# Mutations in a minibinder against a Fiersviridae coat protein

The target is the coat protein from Fiersviridae.

Target sequence: MAAITTLSLKNFATTEVDFIPSRIDAQTGIASYNTSASSYDERSNATISITLPKTNSTRVKVKGKVSIPVMDPVITTRRIDEVIATFEFSMPKNSTLGTRRDLRAYVADFLTDTVITKAVENFESPY

Starting binder sequence: SESEEKRIEKLVDRSWDLFEFFQDTDWNDMSTKELEEGFAEAERLRDELKRTLAENPNSKYADEMENLTYLLPNLMVRIQIVLNERQ

Predicted structure:
């Protein structure tokens, strides 16, 4: 497996923002990516990990997280909060590749759908 | 055959057991030699799974074997990272 490379993600303005890989925590298998702001408080973060089944479990779980810091409007280098999205794919260890491909594709398409964008951006529930 | 499916089941079980071991063990408590042995075992299992899948494409374990051939290289890379750090 090749080394992890920079994750280039588009913001709403369609500008690509680089999330630069940090060292993998080899024991946990968590890959972490950070934007390049000078202080850690100012950095956006993305992580991905795979949790494999233990005894009596049949699930492989792939978990992702994206977080963006909310900065103090006066002391603009001070992180006062964050916005977070997390997602989890829970899949049987014997699931087929085709089914997992469809799952990922449906989630990607759903995230662009008006139902989700209104909920996330306007806090508007469907009816 | 039933006996071949039982052999395949054991191969699949050994593969998941390797992942459980590395997931549940503090790697700081593992010697370099133990890590190298784990890497070699992961490589051996991946190769055996590839061969076994090719010979048994209709096994009830076929999808599971295929999935393991994707997962074992990831473990090998993670072990190699630690081995490189210890040099």
């Amino acid at each position: 497996m090749a080394a992890i490379t920079t994750l280039s993600l588009k913001n709403f303005a369609t500008t690509e923002v680089d999330f630069i890989p940090s060292r993998i925590d080899a024991q946990t298998g968590i890959a972490s990516y950070n934007t390049s702001a000078s202080s850690y408080d100012e950095r956006s973060n993305a992580t991905i990990s795979i949790t494999l089944p233990k005894t009596n479990s049949t699930r492989v779980k792939v978990k992702g997280k994206v977080s963006i810091p909310v900065m103090d409007p006066v002391i603009t280098t001070r992180r006062i909060d964050e916005v977070i999205a997390t997602f989890e794919f829970s899949m049987p260890k014997n699931s087929t590749l085709g089914t997992r491909r469809d799952l990922r594709a449906y989630v990607a398409d759903f995230l662009t759908d008006t139902v989700i964008t209104k909920a996330v951006e306007n806090f508007e529930s469907p009816y | 055959s039933e006996s071949e499916e039982k052999r395949i089941e054991k191969l699949v079980d050994r593969s998941w057991d390797l992942f459980e071991f590395f997931q549940d063990t503090d790697w700081n408590d593992m010697s370099t030699k133990e890590l190298e042995e784990g890497f070699a075992e992961a490589e051996r299992l991946r190769d055996e799974l590839k061969r076994t899948l090719a010979e048994n494409p209709n096994s009830k374990y076929a999808d599971e074997m295929e999935n393991l051939t994707y997962l074992l290289p990831n473990l090998m890379v993670r072990i190699q990272i630690v081995l490189n750090e210890r040099q």

Every structure and outcome here comes from computation rather than from measurement in an assay.

## 1. T25S and L71F

The binder with T25S and L71F is predicted to underperform the starting design, which remains the incumbent. T25S removes a methyl group in a loop, and L71F puts an aromatic ring on helix 3. Neither design settles into a reliable position on the target, so contacts cannot explain the decline.

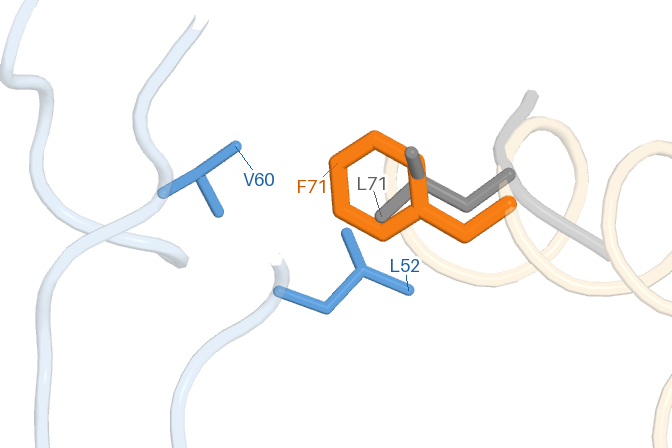
Close-up of L71F with target L52 and V60, showing the old side chain in gray, the new one in orange and target residues in blue. Each close-up shows one of several predicted models, with close polar atoms joined by dashes; the text goes by what most predictions agree on, which may be fewer bonds.

## 2. D24V

D24V probably leaves the binder's predicted grip on the target just as tight, and it is not kept. It replaces a carboxylate on helix 1 with a branched hydrocarbon. The placement of the binder is uncertain before and after, so the tie says little about what this position needs.

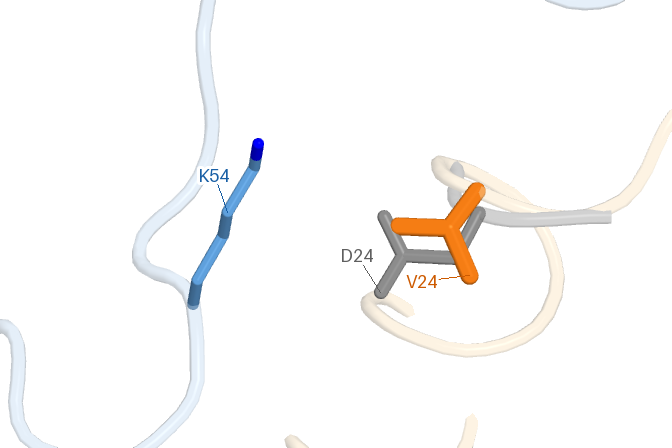
Close-up of D24V with target K54.

## 3. Q23E

Q23E is evaluated next, and the resulting design is predicted to bind as tightly as the incumbent. The mutation adds a negative charge to helix 1 with little change in shape. There is still no dependable binding mode to interpret, and Q23 stays.

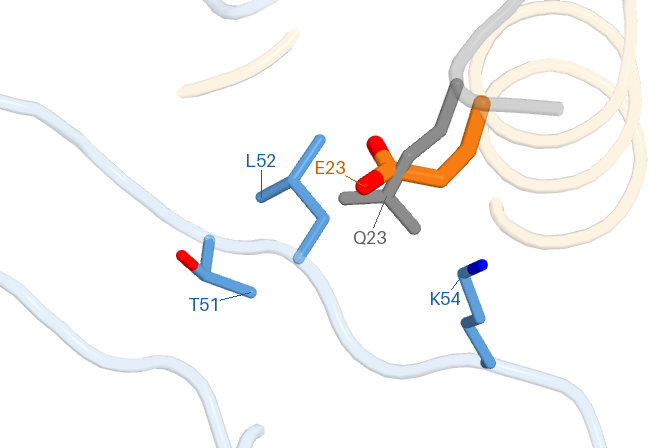
Close-up of Q23E with target T51, L52 and K54.

## 4. F19M and D26N

Together, F19M and D26N seem to enhance predicted affinity, and this design becomes the incumbent. The binder now takes up a defined position. M19, on helix 1, rests against target L52, while N26, in the following loop, only grazes target Q27. A flexible methionine may fit against the leucine more readily than a rigid ring, although the two mutations are not tested separately.

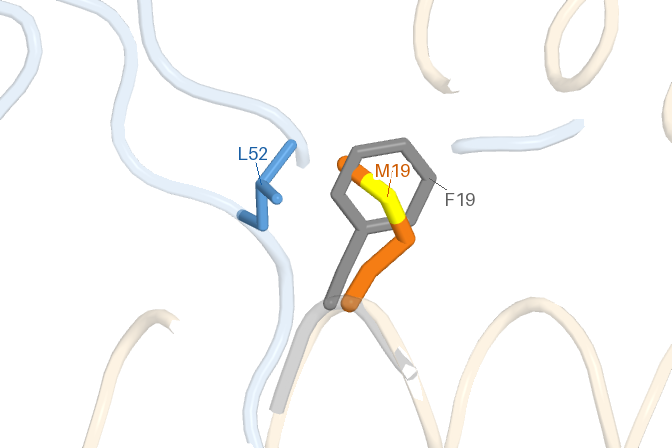
Close-up of F19M with target L52.

## 5. N58Q

N58Q appears to have no effect on computed binding and is set aside. This binder loop residue makes no lasting contact with the target as either amide, which is consistent with the extra methylene making little difference.

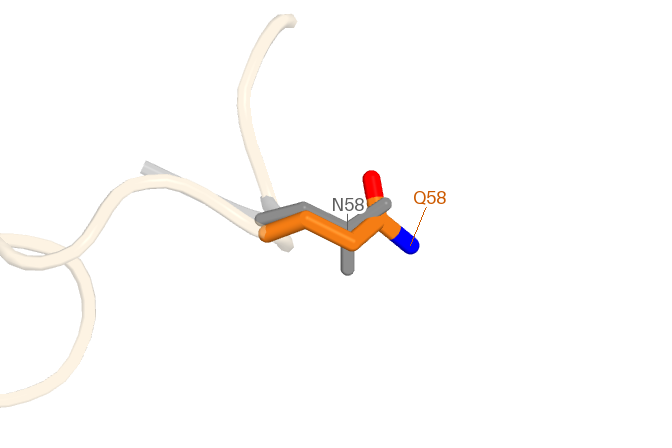
Close-up of N58Q, with no target residue near enough to be drawn.

## 6. N28A

The binder with N28A is predicted to match the incumbent, which stays in place. Asparagine and alanine at this loop position both just brush target Q27, so the amide seems to contribute little to the interface.

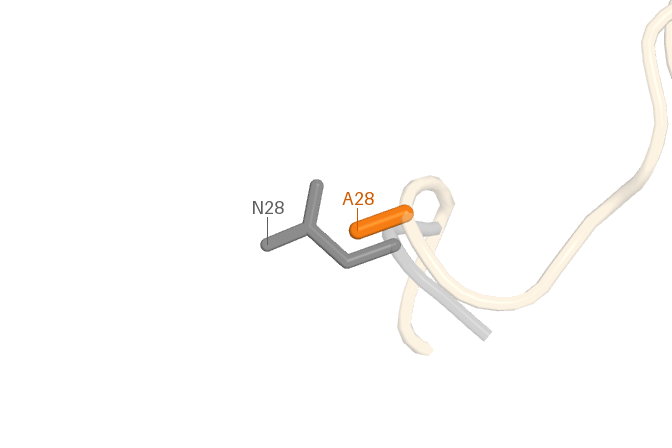
Close-up of N28A, with no target residue near enough to be drawn.

## 7. E20I and N26D

E20I and N26D probably leave modelled binding just as tight, and neither is adopted. On helix 1, E20 lies against target K54 and hydrogen-bonds to both the backbone and side chain of target T55. Isoleucine gives up these contacts and only skims target P53, so they appear dispensable here. Binder residue 26 grazes target Q27 in either form. Restoring its aspartate without an evident cost hints that F19M mattered more in trial 4, but E20I clouds the comparison.

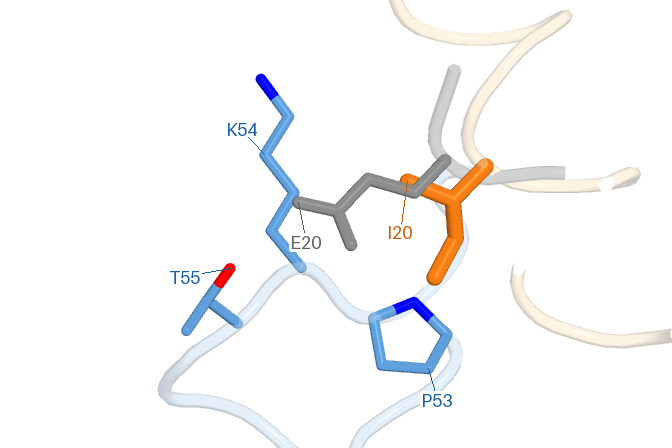
Close-up of E20I with target P53, K54 and T55.

## 8. E20A and V77G

The pair under evaluation is E20A and V77G, and the result is predicted to be as tight a binder as the incumbent. A20 loses the hydrogen bonds to target T55 and makes only slight contact with target P53 and K54, while binder D24 comes to lie against K54. On helix 3, G77 gives up most of the valine's contact with target M1, and binder I81 no longer rests on target A26. Gains and losses may cancel, and the pair is not carried forward.

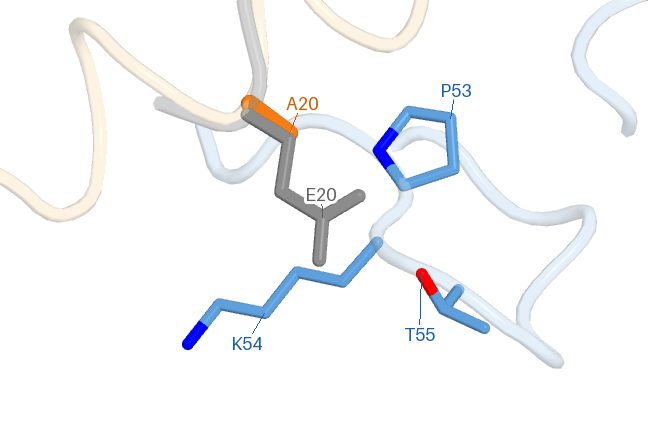
Close-up of E20A with target P53, K54 and T55.

## 9. E20Q and D24E

E20Q and D24E seem to leave predicted affinity intact, and the incumbent is unchanged. Q20 retains only glancing contact with target P53, K54 and T55. The salt bridge from binder D24 to target K54 is also lost, with the longer E24 scarcely reaching the lysine. At this stage, neither set of polar contacts appears decisive.

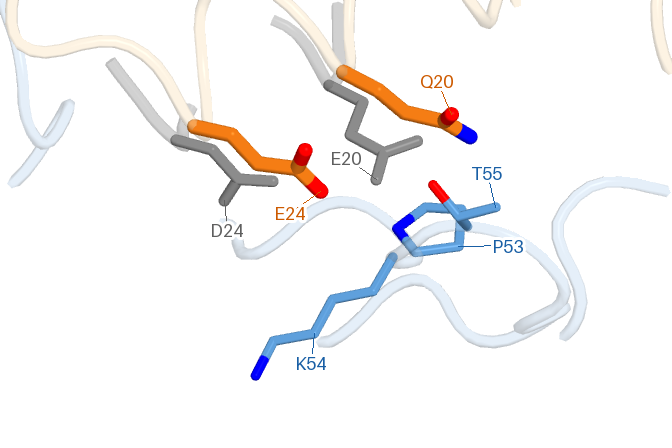
Close-up of E20Q and D24E with target P53, K54 and T55.

## 10. E20K and R78L

E20K and R78L appear to impair predicted binding and are discarded. The variant has no well-defined position on the target. In the incumbent, R78 on helix 3 lies against target A26 and hydrogen-bonds to the backbone of target A26 and Q27, which a leucine side chain cannot do. E20K also puts a positive charge near target K54. Either could be responsible, though the earlier tolerance of uncharged residues at position 20 suggests that losing the glutamate is not enough.

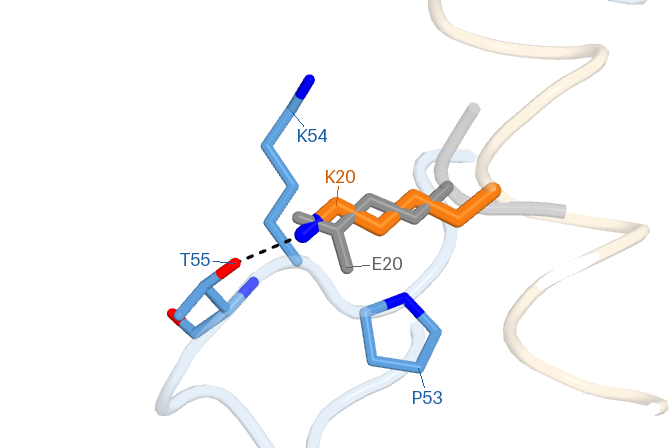
Close-up of E20K with target P53, K54 and T55.

## 11. N74Y and V82A

The binder with N74Y and V82A is predicted to outbind the incumbent by a wide margin, and replaces it. Both positions are on helix 3. Whereas N74 hardly reaches target M1, Y74 packs against target I50 and L52 and hydrogen-bonds to the backbone of target G29 and I50. Tyrosine suits such a site, with a ring to cover hydrophobic side chains and a hydroxyl to meet exposed backbone. Residue 82 only brushes target A26 before and after, so the tyrosine is the likelier cause, although it is not isolated.

Helix 1 contacts also shift: binder W16 gains packing with target V60, binder Q23 meets target K54, and binder E20 forms a salt bridge with target K93. Lost are the hydrogen bond from E20 to target T55, the salt bridge from binder D24 to K54, and the packing of binder E64 against K93.

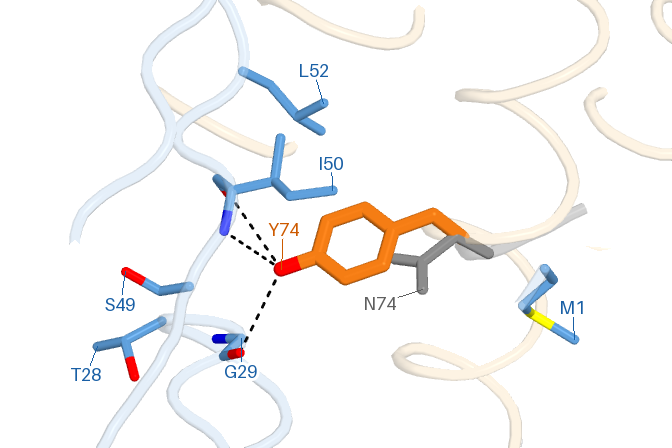
Close-up of N74Y with target M1, T28, G29, S49, I50 and L52.

## 12. E20A

E20A on its own probably leaves the binder holding the target more tightly in the prediction, and it joins the incumbent. Alanine keeps the packing against target K54 and T55 but loses the salt bridge to target K93, and binder R78 stops packing against target A26. The contacts alone do not explain the gain. A small, helix-favoring residue may sit more easily against this target loop than a long charged one. The same mutation brought no net gain in trial 8, where it came with V77G and the design lacked Y74.

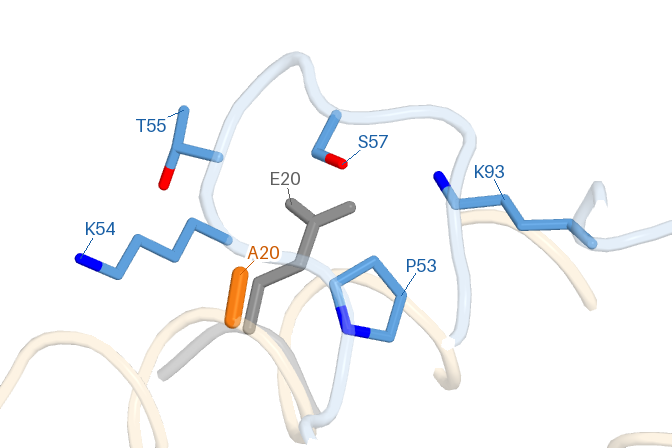
Close-up of E20A with target P53, K54, T55, S57 and K93.

## 13. M30L and K50E

This trial evaluates M30L and K50E, and the resulting binder is expected to bind as tightly as the incumbent. Neither the loop position 30 nor the helix 2 position 50 keeps contact with the target, before or after. Binder L75 loses its packing against target L52 without an evident net cost. Neither mutation is retained.

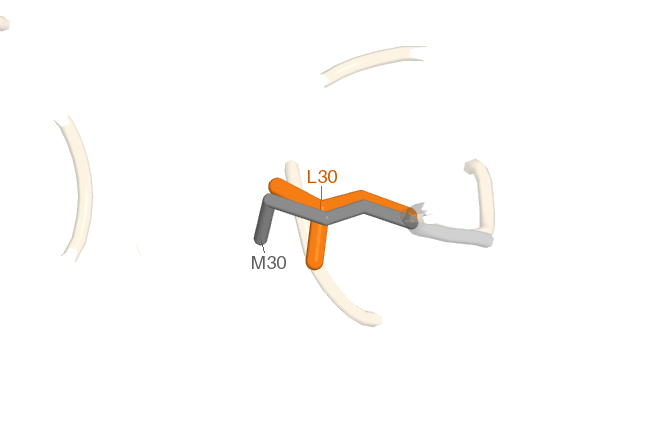
Close-up of M30L, with no target residue near enough to be drawn.

## 14. D24N and R78A

D24N and R78A seem to diminish predicted affinity sharply, and both are dropped. The binder can no longer be placed with confidence. In the incumbent, D24 lies against target K54 and hydrogen-bonds to the backbone and side chain of target T55. R78 rests on target G29 and hydrogen-bonds to the backbone of target A26 and Q27. Asparagine could keep some of the aspartate's bonds, but alanine can replace none of the arginine's. Together with trial 10, this points to R78 as an anchor, though it is never mutated alone.

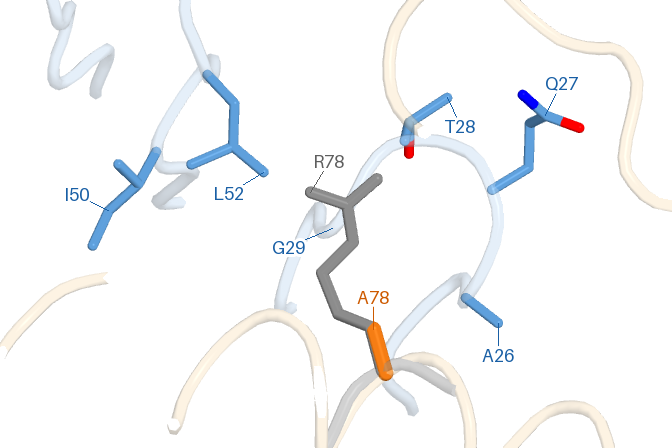
Close-up of R78A, laid onto the incumbent's pose, with target A26, Q27, T28, G29, I50 and L52.

## 15. L71M and P73A

L71M and P73A appear to impair modelled binding severely, so the incumbent stands. Again, no reliable binding mode remains. L71 had packed against target L52 and V60, and methionine may fill that hydrophobic space less well. P73 had only marginal contact with target M1, but removing a proline could reshape helix 3 just before Y74. The trial cannot separate these explanations.

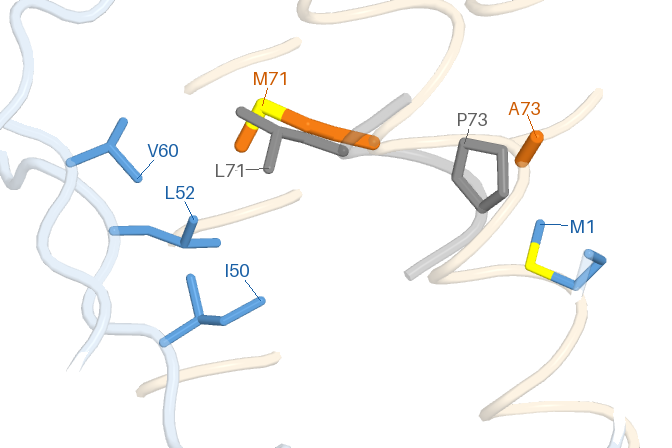
Close-up of L71M and P73A with target M1, I50, L52 and V60.

## 16. A20E and Y74H

The binder with A20E and Y74H is predicted to underperform the incumbent greatly and is not kept. Histidine is shorter and more polar than tyrosine. It loses the packing against target I50 and L52 and both backbone hydrogen bonds, leaving a faint contact with target G29. The restored E20 only skims target T55. Binder Q23 and D24 no longer pack against target K54, and D24 loses its bond to the T55 backbone.

A new salt bridge from binder E64 to target K93 and renewed packing of binder R78 against target A26 do not compensate. Both mutations probably contribute, since A20E undoes the gain of trial 12 and Y74H removes the main contacts introduced in trial 11.

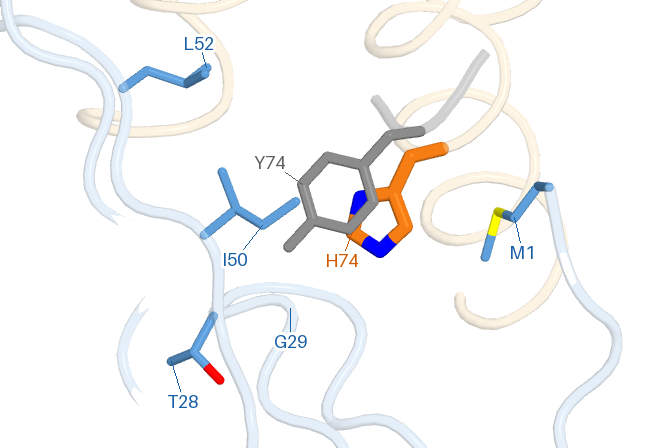
Close-up of Y74H with target M1, T28, G29, I50 and L52.

## 17. E2Q and L53F

E2Q and L53F probably leave computed binding just as tight, and they are not adopted. Binder position 2, at the start of helix 1, and position 53, on helix 2, have no persistent contact with the target in either design, which fits the unchanged outcome.

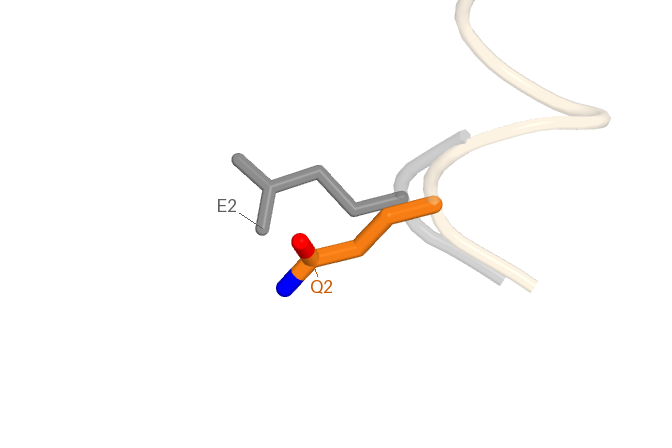
Close-up of E2Q, with no target residue near enough to be drawn.

## 18. W27L and D63I

W27L and D63I are evaluated together, and the resulting design is predicted to be a looser binder than the incumbent. In the binder loop, L27 keeps the tryptophan's packing against target A26 and Q27 and its backbone hydrogen bond to Q27. On helix 3, I63 still meets target N94 and adds target T96. The contacts therefore do not account for the decline. Leucine may support the loop less well, or isoleucine may suit its polar neighbors poorly. Neither mutation is kept.

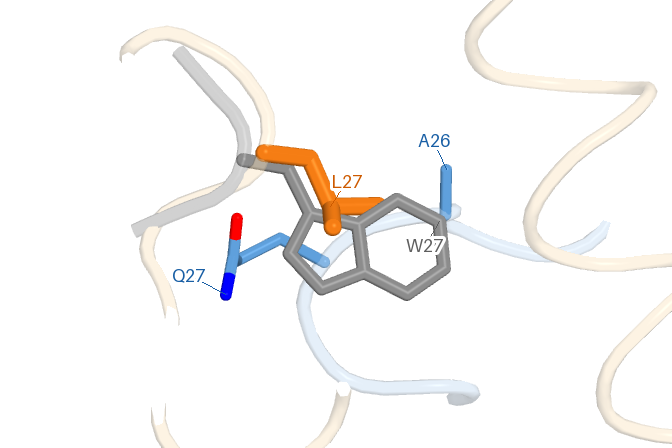
Close-up of W27L with target A26 and Q27.

## The final design and what the target favors

The best design overall comes from trial 12 and carries F19M, E20A, D26N, N74Y and V82A. It is predicted to bind far better than the starting design, with a confidently modelled interface.

Final binder sequence: SESEEKRIEKLVDRSWDLMAFFQDTNWNDMSTKELEEGFAEAERLRDELKRTLAENPNSKYADEMENLTYLLPYLMVRIQIALNERQ

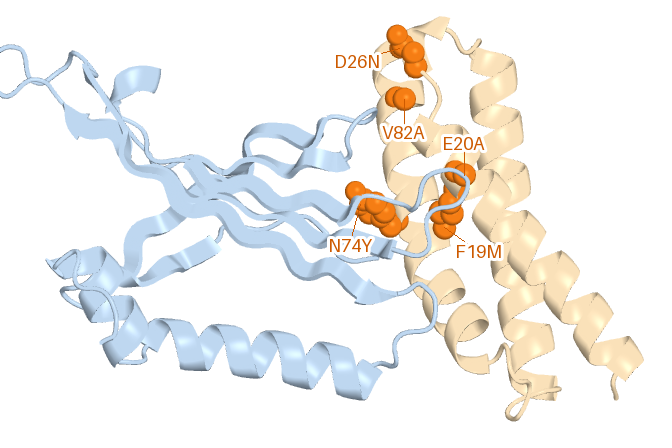
The whole final complex, with the target in pale blue, the binder in pale orange and the side chains that differ from the start as orange spheres.

The predictions favor hydrophobic coverage of target I50, L52 and V60, supplied by binder W16, M19, L71, Y74 and L75. Position 74 appears to need a tyrosine's combination of aromatic packing and hydrogen bonding to the target backbone. Leucine is preferred at 71, where phenylalanine and methionine both occur in designs predicted to be weaker, each alongside another mutation.

Polar anchors surround this patch. Position 78 favors arginine, whose long side chain donates hydrogen bonds to the backbone of target A26 and Q27. Binder T25 and W27 meet the same loop, and V77 and I81 add nonpolar contacts nearby. Binder Q23 and D24 hydrogen-bond to the target loop from L52 to T55, beside which position 20 does best as a small alanine once Y74 is present. Binder N67, never mutated here, bonds to target R100 and the backbone of target K93 and S95.

The predictions argue against a charged residue at binder position 20, a shorter side chain at 74, or a nonpolar one at 78. They also counsel caution in replacing D24, W27, D63 or P73, although that evidence comes from paired mutations. Changes away from the interface bring no predicted gain, and an added salt bridge does not appear to make up for lost packing and backbone hydrogen bonds around target I50 and L52.